# Engineering a nanobody against a YARHG domain protein

The target is a YARHG domain-containing protein from Hyphomicrobiales, and the sequence used may represent just one domain of it.

Target sequence: MAISVGAANAQAFTVFPDSSERALADWELETLSCQDLWVARNEIYYRNGYCFKTRRGRNFFDNSGCSTSNPPFSRVESSNVARIKRMEGNLGCR

The site centers on a helical stretch where aromatic Trp27 and polar Thr31 lie among the acidic Asp26, Glu28 and Glu30. Nearby are Asp36 and the hydrophobic loop residues Phe13, Val15 and Leu32.

The binder is a 125-residue nanobody, numbered sequentially along the chain rather than by an antibody convention.

Starting design: QVQLQESGGGLVQPGGSLRLSCAASGLTSSIAGMGWFRQAPGKEREFVAMIITRTGRTDYADSVKGRFTISRDNGKNTVYLQMDSLKPEDTAVYYCAARGQSRSGTPLGYYGLSWGQGTQVTVSS

This is the structural model for those sequences.
């Protein structure tokens, strides 16, 4: 399996290692806890060098090598982020 | 750990029906979804159907919608796949799957699937 471009530790904290390359299905997301959904969404940000602004993000992800506040998501990545965020809302995640 | 045991596979003529069963045992309280995948010779394992534990919502692959029905036995950790209007292209080993256990105290949830041993379904004239 190919490691995502820009990921320094791609396999350390990965819920979906291929979420930058394929669409995620609803059943994959509906079966995750709120914490796993949060990780699944933010690992896409992390792969793209995002500089996390929240304490939660900075504590969970190694933010020392970050490069952008505005990650250049592919179409697939944008769609998956939106889908995960919608599922977080549907499940009442905080 | 979750253990999954499938039953109900067999040989059937096109247009026929089969009902698969899958019983889960072990750490069943952490199951978030149960369902079915299938693998035909020379092909990748593909999603068939899933039922979400908390809501009972069902999801199906497009190729089986309207022909297959997933259901569960309340109070027992058993799911069923009713397969109607079977076609030769439904021939495969059918695997029960359970969405994953969360491990307390780890930074990642446990997102993998647990698998049964598989049961052969053959649809042949």
């Amino acid at each position: 399996m190919a490691i995502s471009v820009g990921a320094a530790n791609a396999q350390a904290f990965t819920v979906f290692p291929d979420s930058s390359e394929r669409a995620l299905a609803d059943w994959e997301l509906e079966t995750l806890s709120c914490q796993d959904l949060w990780v699944a969404r933010n690992e896409i940000y992390y792969r793209n060098g995002y500089c996390f602004k929240t304490r939660r993000g900075r504590n969970f992800f190694d933010n020392s090598g970050c490069s952008t506040s505005n990650p250049p998501f592919s179409r697939v990545e944008s769609s998956n982020v939106a889908r995960i965020k919608r599922m977080e809302g549907n499940l009442g995640c905080r | 750990q979750v253990q999954l045991q499938e039953s109900g596979g067999g040989l059937v003529q096109p247009g026929g029906s089969l009902r698969l069963s899958c019983a889960a045992s072990g750490l069943t309280s952490s199951i978030a979804g149960m369902g079915w995948f299938r693998q035909a010779p020379g092909k990748e394992r593909e999603f068939v159907a899933m039922i979400i534990t908390r809501t009972g919502r069902t999801d199906y692959a497009d190729s089986v919608k309207g022909r297959f029905t997933i259901s569960r036995d309340n109070g027992k950790n058993t799911v069923y796949l009713q397969m109607d209007s079977l076609k030769p292209e439904d021939t495969a080993v059918y695997y029960c799957a359970a969405r994953g256990q969360s491990r307390s105290g780890t930074p990642l949830g446990y997102y993998g699937l647990s698998w049964g041993q598989g049961t052969q379904v053959t649809v042949s004239s």

At the outset, binder residues Phe37 and Phe47 in the framework, Met50, Ile52 and Asp59 in CDR2, and Leu113 in CDR3 surround the target's Trp27. All structures and binding effects here are computed predictions, not experimental measurements. Each trial modifies the best design so far, called the incumbent, and is compared with it. Substituted residues always belong to the binder.

## Trial 1

Ile52 to Arg in CDR2 is combined with Leu108 to Ser and Gly109 to His in CDR3. Ile52 rests against the target's Trp27 and Glu30, while the other two only graze the target, both near Asp36.

The variant shows greatly reduced predicted binding, with no reliable bound structure. Placing a charge where isoleucine covers the tryptophan may be costly, but the three effects cannot be separated.

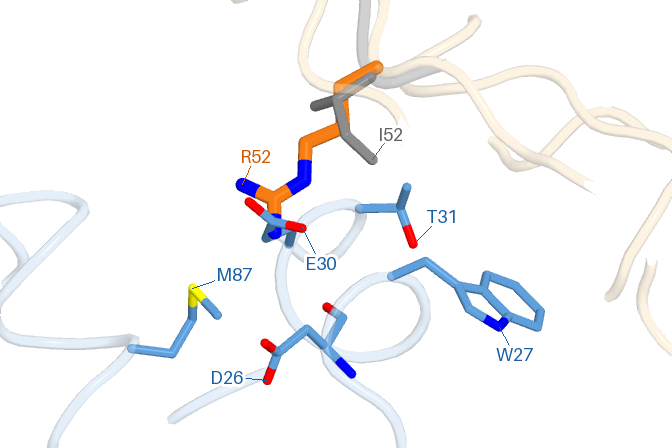
Ile52 to Arg, overlaid on the incumbent's pose near Trp27 and Glu30, with the old side chain gray, the new one orange and target residues blue. In every panel, a dashed line is a polar contact in that particular model; the text follows the consensus of the predictions, so the two can differ.

## Trial 2

Tyr111 to Phe removes a hydroxyl from a CDR3 residue that has no persistent contact with the target.

In the prediction, this form performs on a par with the incumbent, which is retained. The pose shifts, but phenylalanine makes no lasting contact either, suggesting that the hydroxyl contributes little in this design.

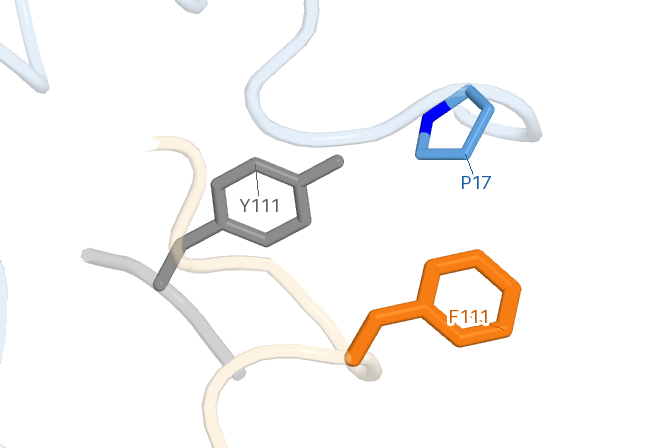
Tyr111 to Phe near the target's Pro17, with the old binder overlaid on the new pose.

## Trial 3

Gly33 to Lys in CDR1 accompanies Pro107 to Leu and Leu108 to Asn in CDR3. Gly33 brushes the target's Thr31, Pro107 lies against Phe13 and Phe60, and Leu108 makes only glancing contacts.

When these substitutions are modeled, the complex is severely destabilized and no dependable pose emerges. Lysine may not fit where glycine approaches the helix, although the CDR3 changes could also contribute.

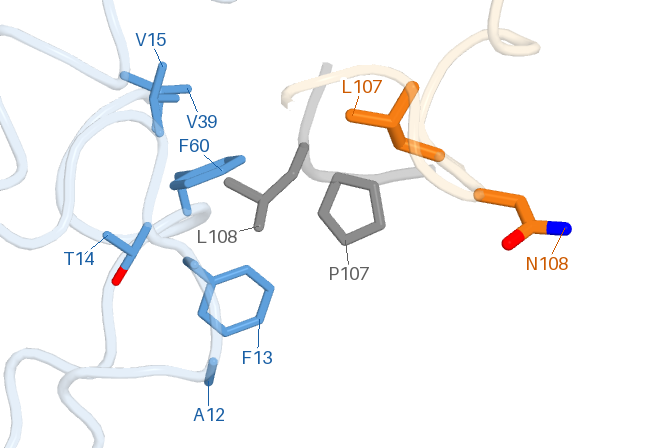
Pro107 to Leu and Leu108 to Asn, overlaid on the incumbent's pose near the target's Phe13, Val15 and Phe60.

## Trial 4

Gly33 to His is tested alone, adding a ring at the position that brushes the target's Thr31.

Judged against the incumbent, the variant's predicted hold is far looser, and its placement is uncertain. There is probably little room for a large side chain here, which would also account for the result with lysine.

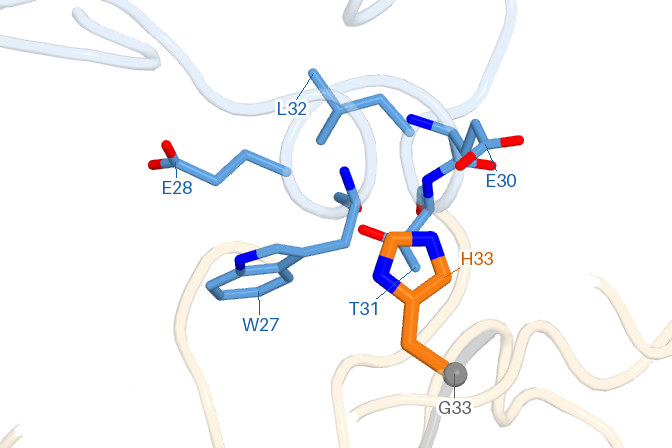
Gly33 to His, overlaid on the incumbent's pose near the target's Glu30, Thr31 and Leu32.

## Trial 5

Arg57 to Met in CDR2 joins Pro107 to Arg and Tyr111 to Phe. Arg57 lies along the target's Glu30 and forms a salt bridge with it. Pro107 contacts Phe13 and Phe60, and Tyr111 has no regular partner.

Computed affinity following these substitutions turns out much lower, with no credible pose. Phe111 was tolerated alone, so suspicion falls on the loss of charge at 57 or the new charge beside the target's aromatic residues.

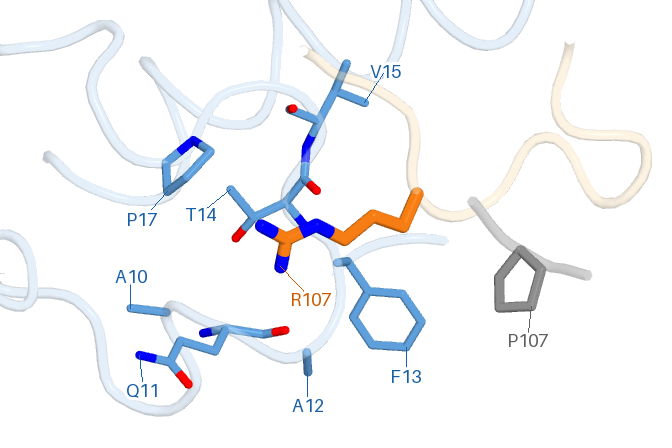
Pro107 to Arg, overlaid on the incumbent's pose near the target's Ala12, Phe13 and Val15.

## Trial 6

Arg99 to Tyr alters a CDR3 residue that both presses against the target's Thr31 and hydrogen-bonds to it.

When tyrosine is introduced, predicted binding declines steeply and the binder cannot be placed reliably. A rigid, neutral ring probably cannot reproduce arginine's flexible reach and hydrogen bonding on this acidic surface.

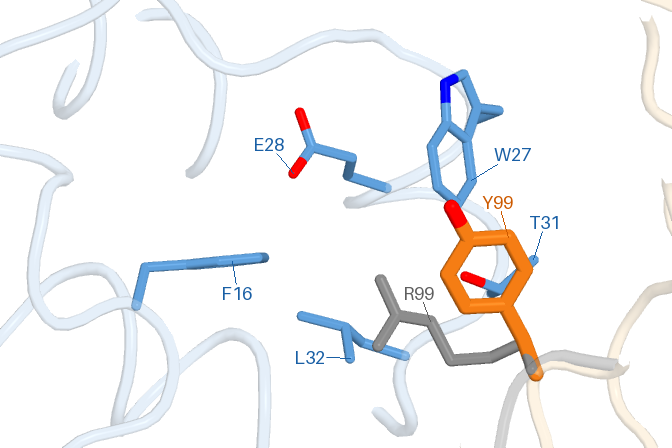
Arg99 to Tyr, overlaid on the incumbent's pose near the target's Trp27, Glu28 and Thr31.

## Trial 7

Arg57 to Phe replaces the salt-bridge partner of the target's Glu30 with an aromatic residue.

The variant shows sharply reduced binding in the model, and no convincing complex forms. Phenylalanine supplies bulk but cannot pair with a carboxylate, so size alone appears insufficient.

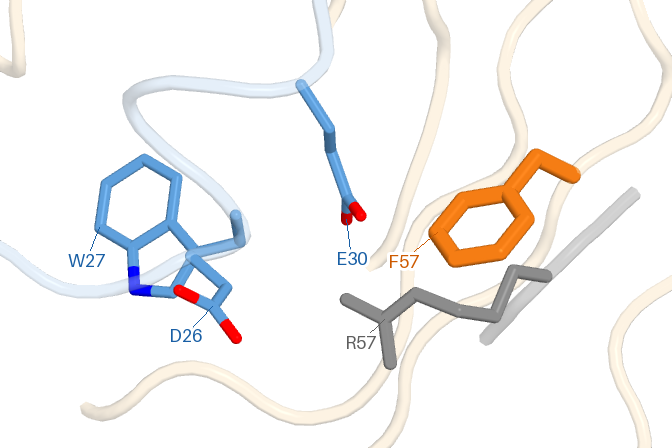
Arg57 to Phe near the target's Asp26, Trp27 and Glu30.

## Trial 8

Arg57 to Ser puts a small polar residue at the same position opposite the target's Glu30.

This form is predicted to perform far worse than the incumbent, again without a trustworthy pose. Serine can hydrogen-bond, but it is short and neutral. Together with phenylalanine, it points to a need for a long, positive side chain.

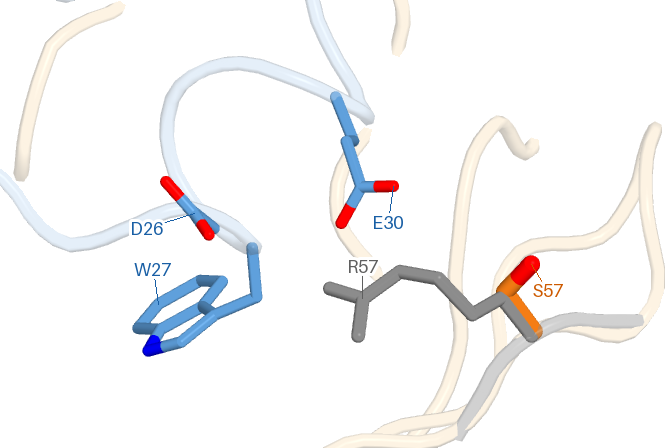
Arg57 to Ser, overlaid on the incumbent's pose near the target's Asp26, Trp27 and Glu30.

## Trial 9

Asp59 to Glu lengthens by one methylene an acidic CDR2 side chain that rests against the target's Trp27.

When this substitution is modeled, the complex is stabilized, and the variant becomes the incumbent. Glu59 keeps the contact with Trp27 and adds a hydrogen bond to its backbone. The pose shifts, and the binder's Arg99 gains a hydrogen bond to the backbone of Glu28. These bonds, plausibly enabled by the extra reach, seem to outweigh a close approach to the target's negatively charged Asp26.

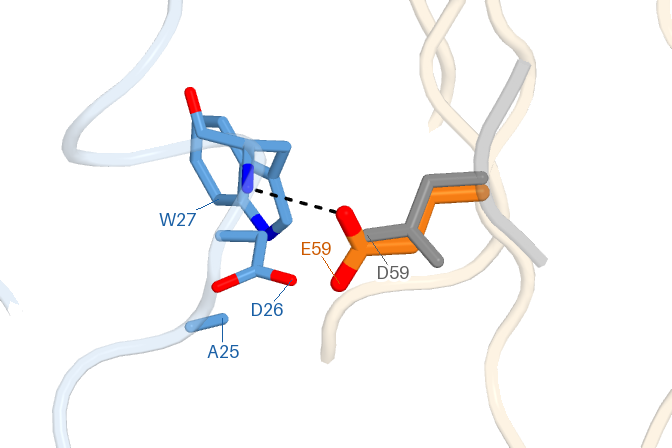
Asp59 to Glu near the target's Ala25, Asp26 and Trp27.

## Trial 10

Arg57 to Val, Arg99 to Lys and Thr106 to Ser are made together. Arg57 pairs with the target's Glu30, Arg99 hydrogen-bonds to Thr31 and the Glu28 backbone, and Thr106 in CDR3 touches Phe13.

The variant's computed hold is far looser than the incumbent's, and its pose is unresolved. Losing the salt bridge could suffice to explain this, so the trial does not establish whether lysine can serve at 99.

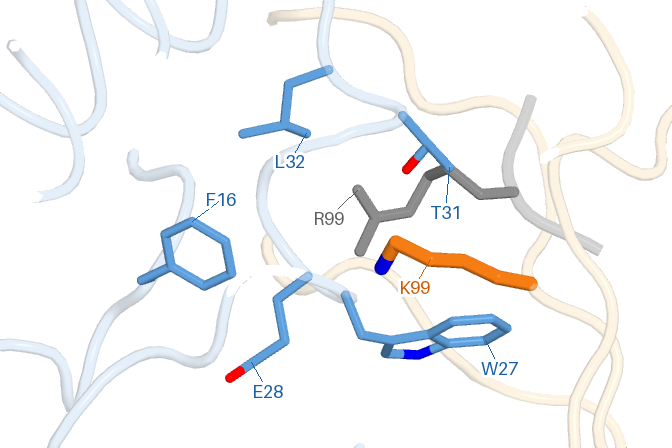
Arg99 to Lys near the target's Trp27, Glu28 and Thr31.

## Trial 11

Leu108 to Asn makes a hydrophobic CDR3 position polar. In the current pose, leucine only skims the target's Phe13 and Asp36.

Predicted affinity turns out higher, and Asn108 is carried forward alongside Glu59. Asparagine itself makes no persistent contact. Instead the pose shifts, bringing the binder's Tyr111 against Val15, although Glu59 now also approaches the like-charged Glu30. The benefit may be indirect, through the way CDR3 settles. Asn108 was also present in trial 3, a reminder that a group's outcome does not judge each member.

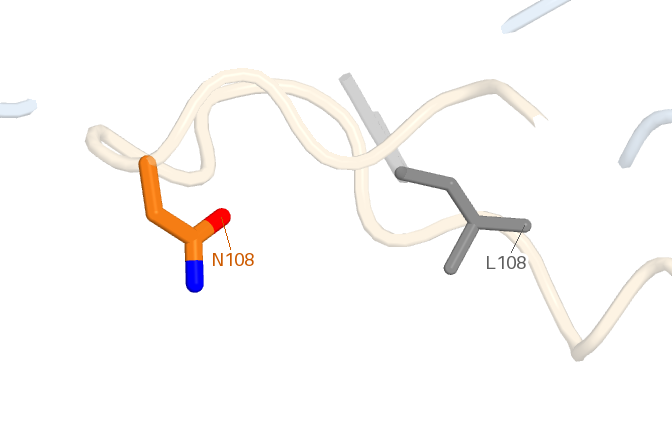
Leu108 to Asn, with the old binder overlaid on the new pose and no target residue near enough to show.

## Trial 12

Ala32 to Asn in CDR1 is combined with Thr53 to Ser in CDR2 and Pro107 to Leu. Ala32 touches the target's Thr31. Thr53 has no regular contact, and by now neither does Pro107.

When these substitutions are introduced, predicted binding improves, and all three enter the incumbent. Asn32 keeps the contact with Thr31 and adds a hydrogen bond to its backbone, while Ser53 and Leu107 find no steady partners. The amide's new bond is the most visible explanation, but no variant isolates it.

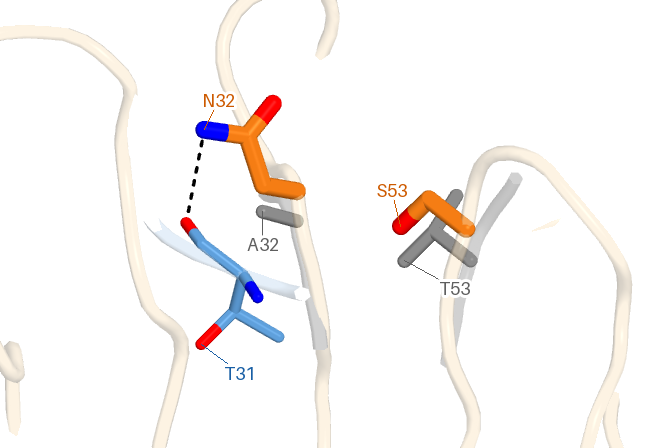
Ala32 to Asn and Thr53 to Ser, shown with the target's Thr31.

## Trial 13

Glu59 to Gly removes a side chain that contacts the target's Trp27 and bonds to its backbone, but also sits near the acidic Asp26 and Glu30.

The variant shows much weaker predicted binding, with no well-defined pose. Any relief of charge repulsion is apparently worth less than the lost packing and hydrogen bond. Glycine may also make CDR2 more flexible.

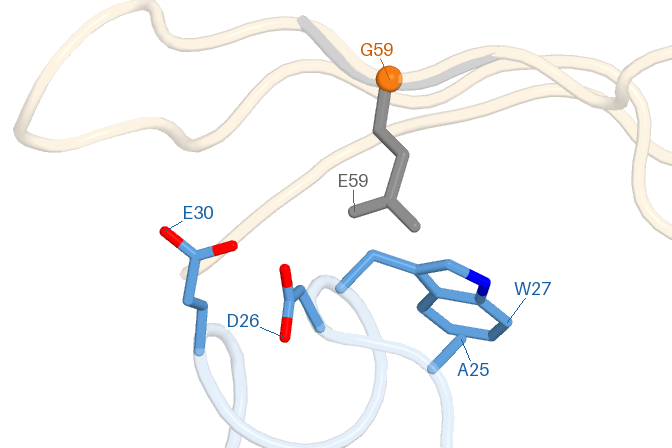
Glu59 to Gly, overlaid on the incumbent's pose near the target's Asp26, Trp27 and Glu30.

## Trial 14

Asn32 to Gly, Arg57 to Tyr and Tyr110 to Leu alter all three CDRs. The original residues engage the target's Thr31, Glu30 and Trp27, respectively, Tyr110 now being among those around the tryptophan.

In the calculation, this form performs far worse than the incumbent and cannot be positioned with confidence. The result fits the other neutral replacements of Arg57, though the other two changes may add to the loss.

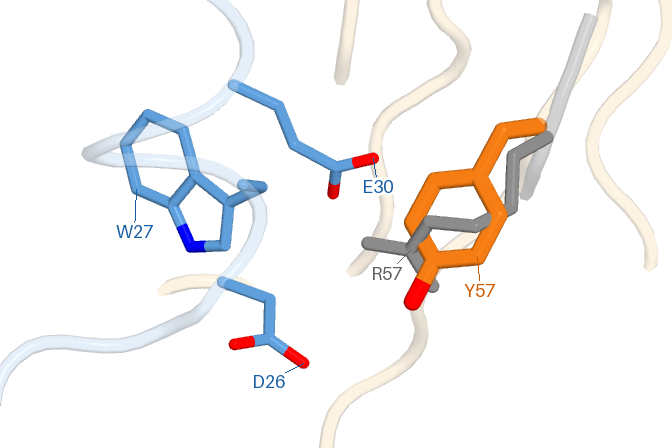
Arg57 to Tyr, overlaid on the incumbent's pose near the target's Asp26, Trp27 and Glu30.

## Trial 15

Asn32 to Ala accompanies Ile52 to Leu and Leu113 to Ile. Asn32 bonds to the target's Thr31 backbone, Ile52 lies against Trp27 and Glu30, and Leu113 now only brushes Trp27.

When this combination is modeled, the complex is strongly destabilized and has no reliable pose. Earlier designs accommodated Ala32, which suggests that side-chain branching around Trp27 matters even when size is unchanged. The individual effects remain unknown.

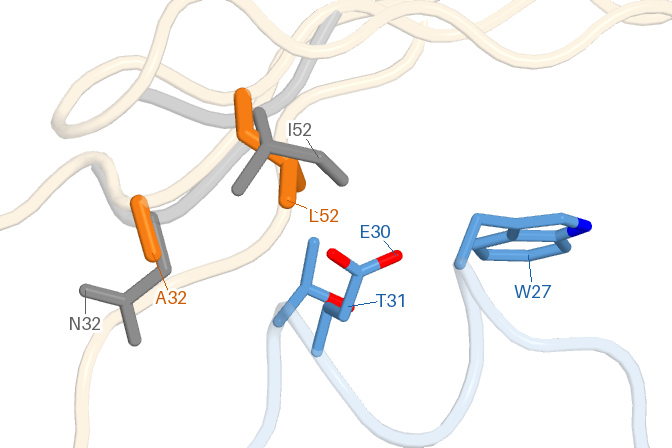
Ile52 to Leu and Asn32 to Ala, overlaid on the incumbent's pose near the target's Trp27, Glu30 and Thr31.

## Trial 16

Arg99 to Pro, Tyr110 to His and Tyr111 to Thr all fall in CDR3. Arg99 engages the target's Glu28, Thr31 and Leu32, and Tyr110 contacts Trp27. Tyr111 now lies against Phe13, Val15, Leu32 and Asp36, hydrogen-bonding to the last.

Judged against the incumbent, the predicted hold is far looser, and no dependable complex is found. Proline cannot donate arginine's hydrogen bonds and threonine offers less surface than tyrosine, so several losses probably combine.

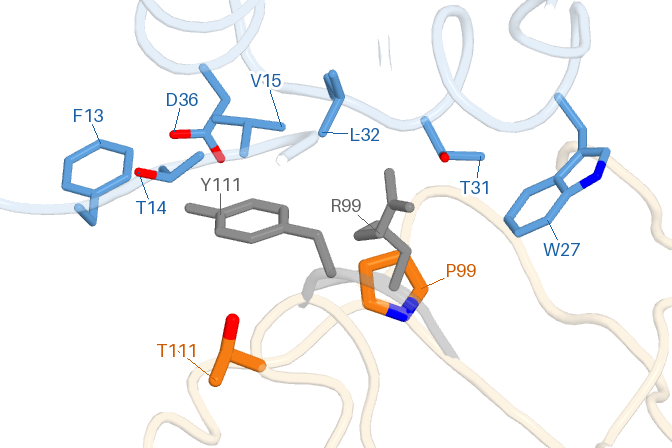
Tyr111 to Thr and Arg99 to Pro, overlaid on the incumbent's pose near the target's Phe13, Val15, Thr31 and Asp36.

## Trial 17

Arg57 to Lys exchanges one positive side chain for another at the salt bridge with the target's Glu30.

Computed affinity turns out lower, though the loss is less severe than with neutral replacements, and the incumbent stays. Lysine preserves both the packing and the salt bridge. Elsewhere, the binder's Arg54 gains a hydrogen bond to the Glu30 backbone and a contact with Leu91, while Tyr111 loses Phe13. Charge thus appears to sustain the pose, and arginine's broader guanidinium group may set its geometry better.

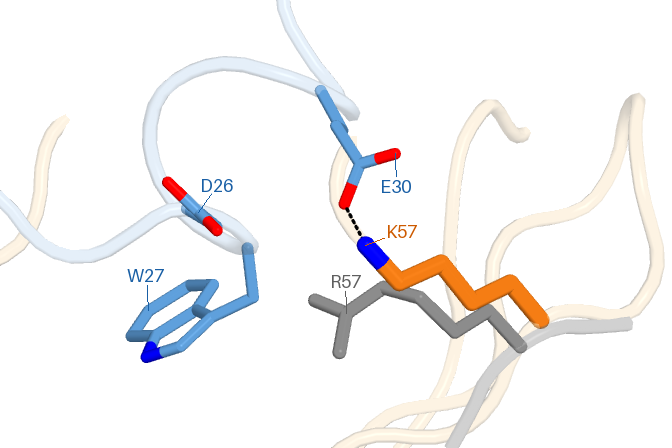
Arg57 to Lys near the target's Asp26, Trp27 and Glu30.

## What the target wants from a binder

The best design is the variant from trial 12, carrying Asn32, Ser53, Glu59, Leu107 and Asn108. It is predicted to bind far better than the starting design, and its interface is modeled with confidence.

Final design: QVQLQESGGGLVQPGGSLRLSCAASGLTSSINGMGWFRQAPGKEREFVAMIISRTGRTEYADSVKGRFTISRDNGKNTVYLQMDSLKPEDTAVYYCAARGQSRSGTLNGYYGLSWGQGTQVTVSS

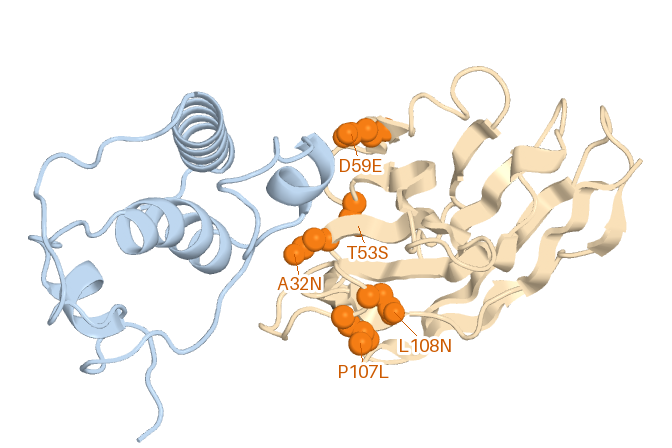
The final complex, with the target pale blue, the binder pale orange and side chains that differ from the start shown as orange spheres.

The predictions favor a largely hydrophobic enclosure for the target's Trp27, supplied by binder residues Phe37, Phe47, Met50, Ile52 and Tyr110, although none was varied alone. At its edge, position 59 does best with glutamate, which reaches the Trp27 backbone despite the neighboring acids.

Along the helix, the models favor arginine at 57 to pair with the target's Glu30, and arginine at 99 to bond to Thr31 and the Glu28 backbone. Asn32 adds a bond to the Thr31 backbone, though its separate value is untested. In CDR3, polar asparagine is preferred to leucine at 108, and Tyr111 covers the target's Phe13, Val15 and Leu32 while bonding to Asp36. Its hydroxyl was dispensable early on, before those contacts formed.

The changes to avoid, according to the predictions, are a neutral residue at 57, a bulky one at 33, tyrosine at 99 and removal of the side chain at 59. Even swaps between similar residues near Trp27 and Glu30 call for caution.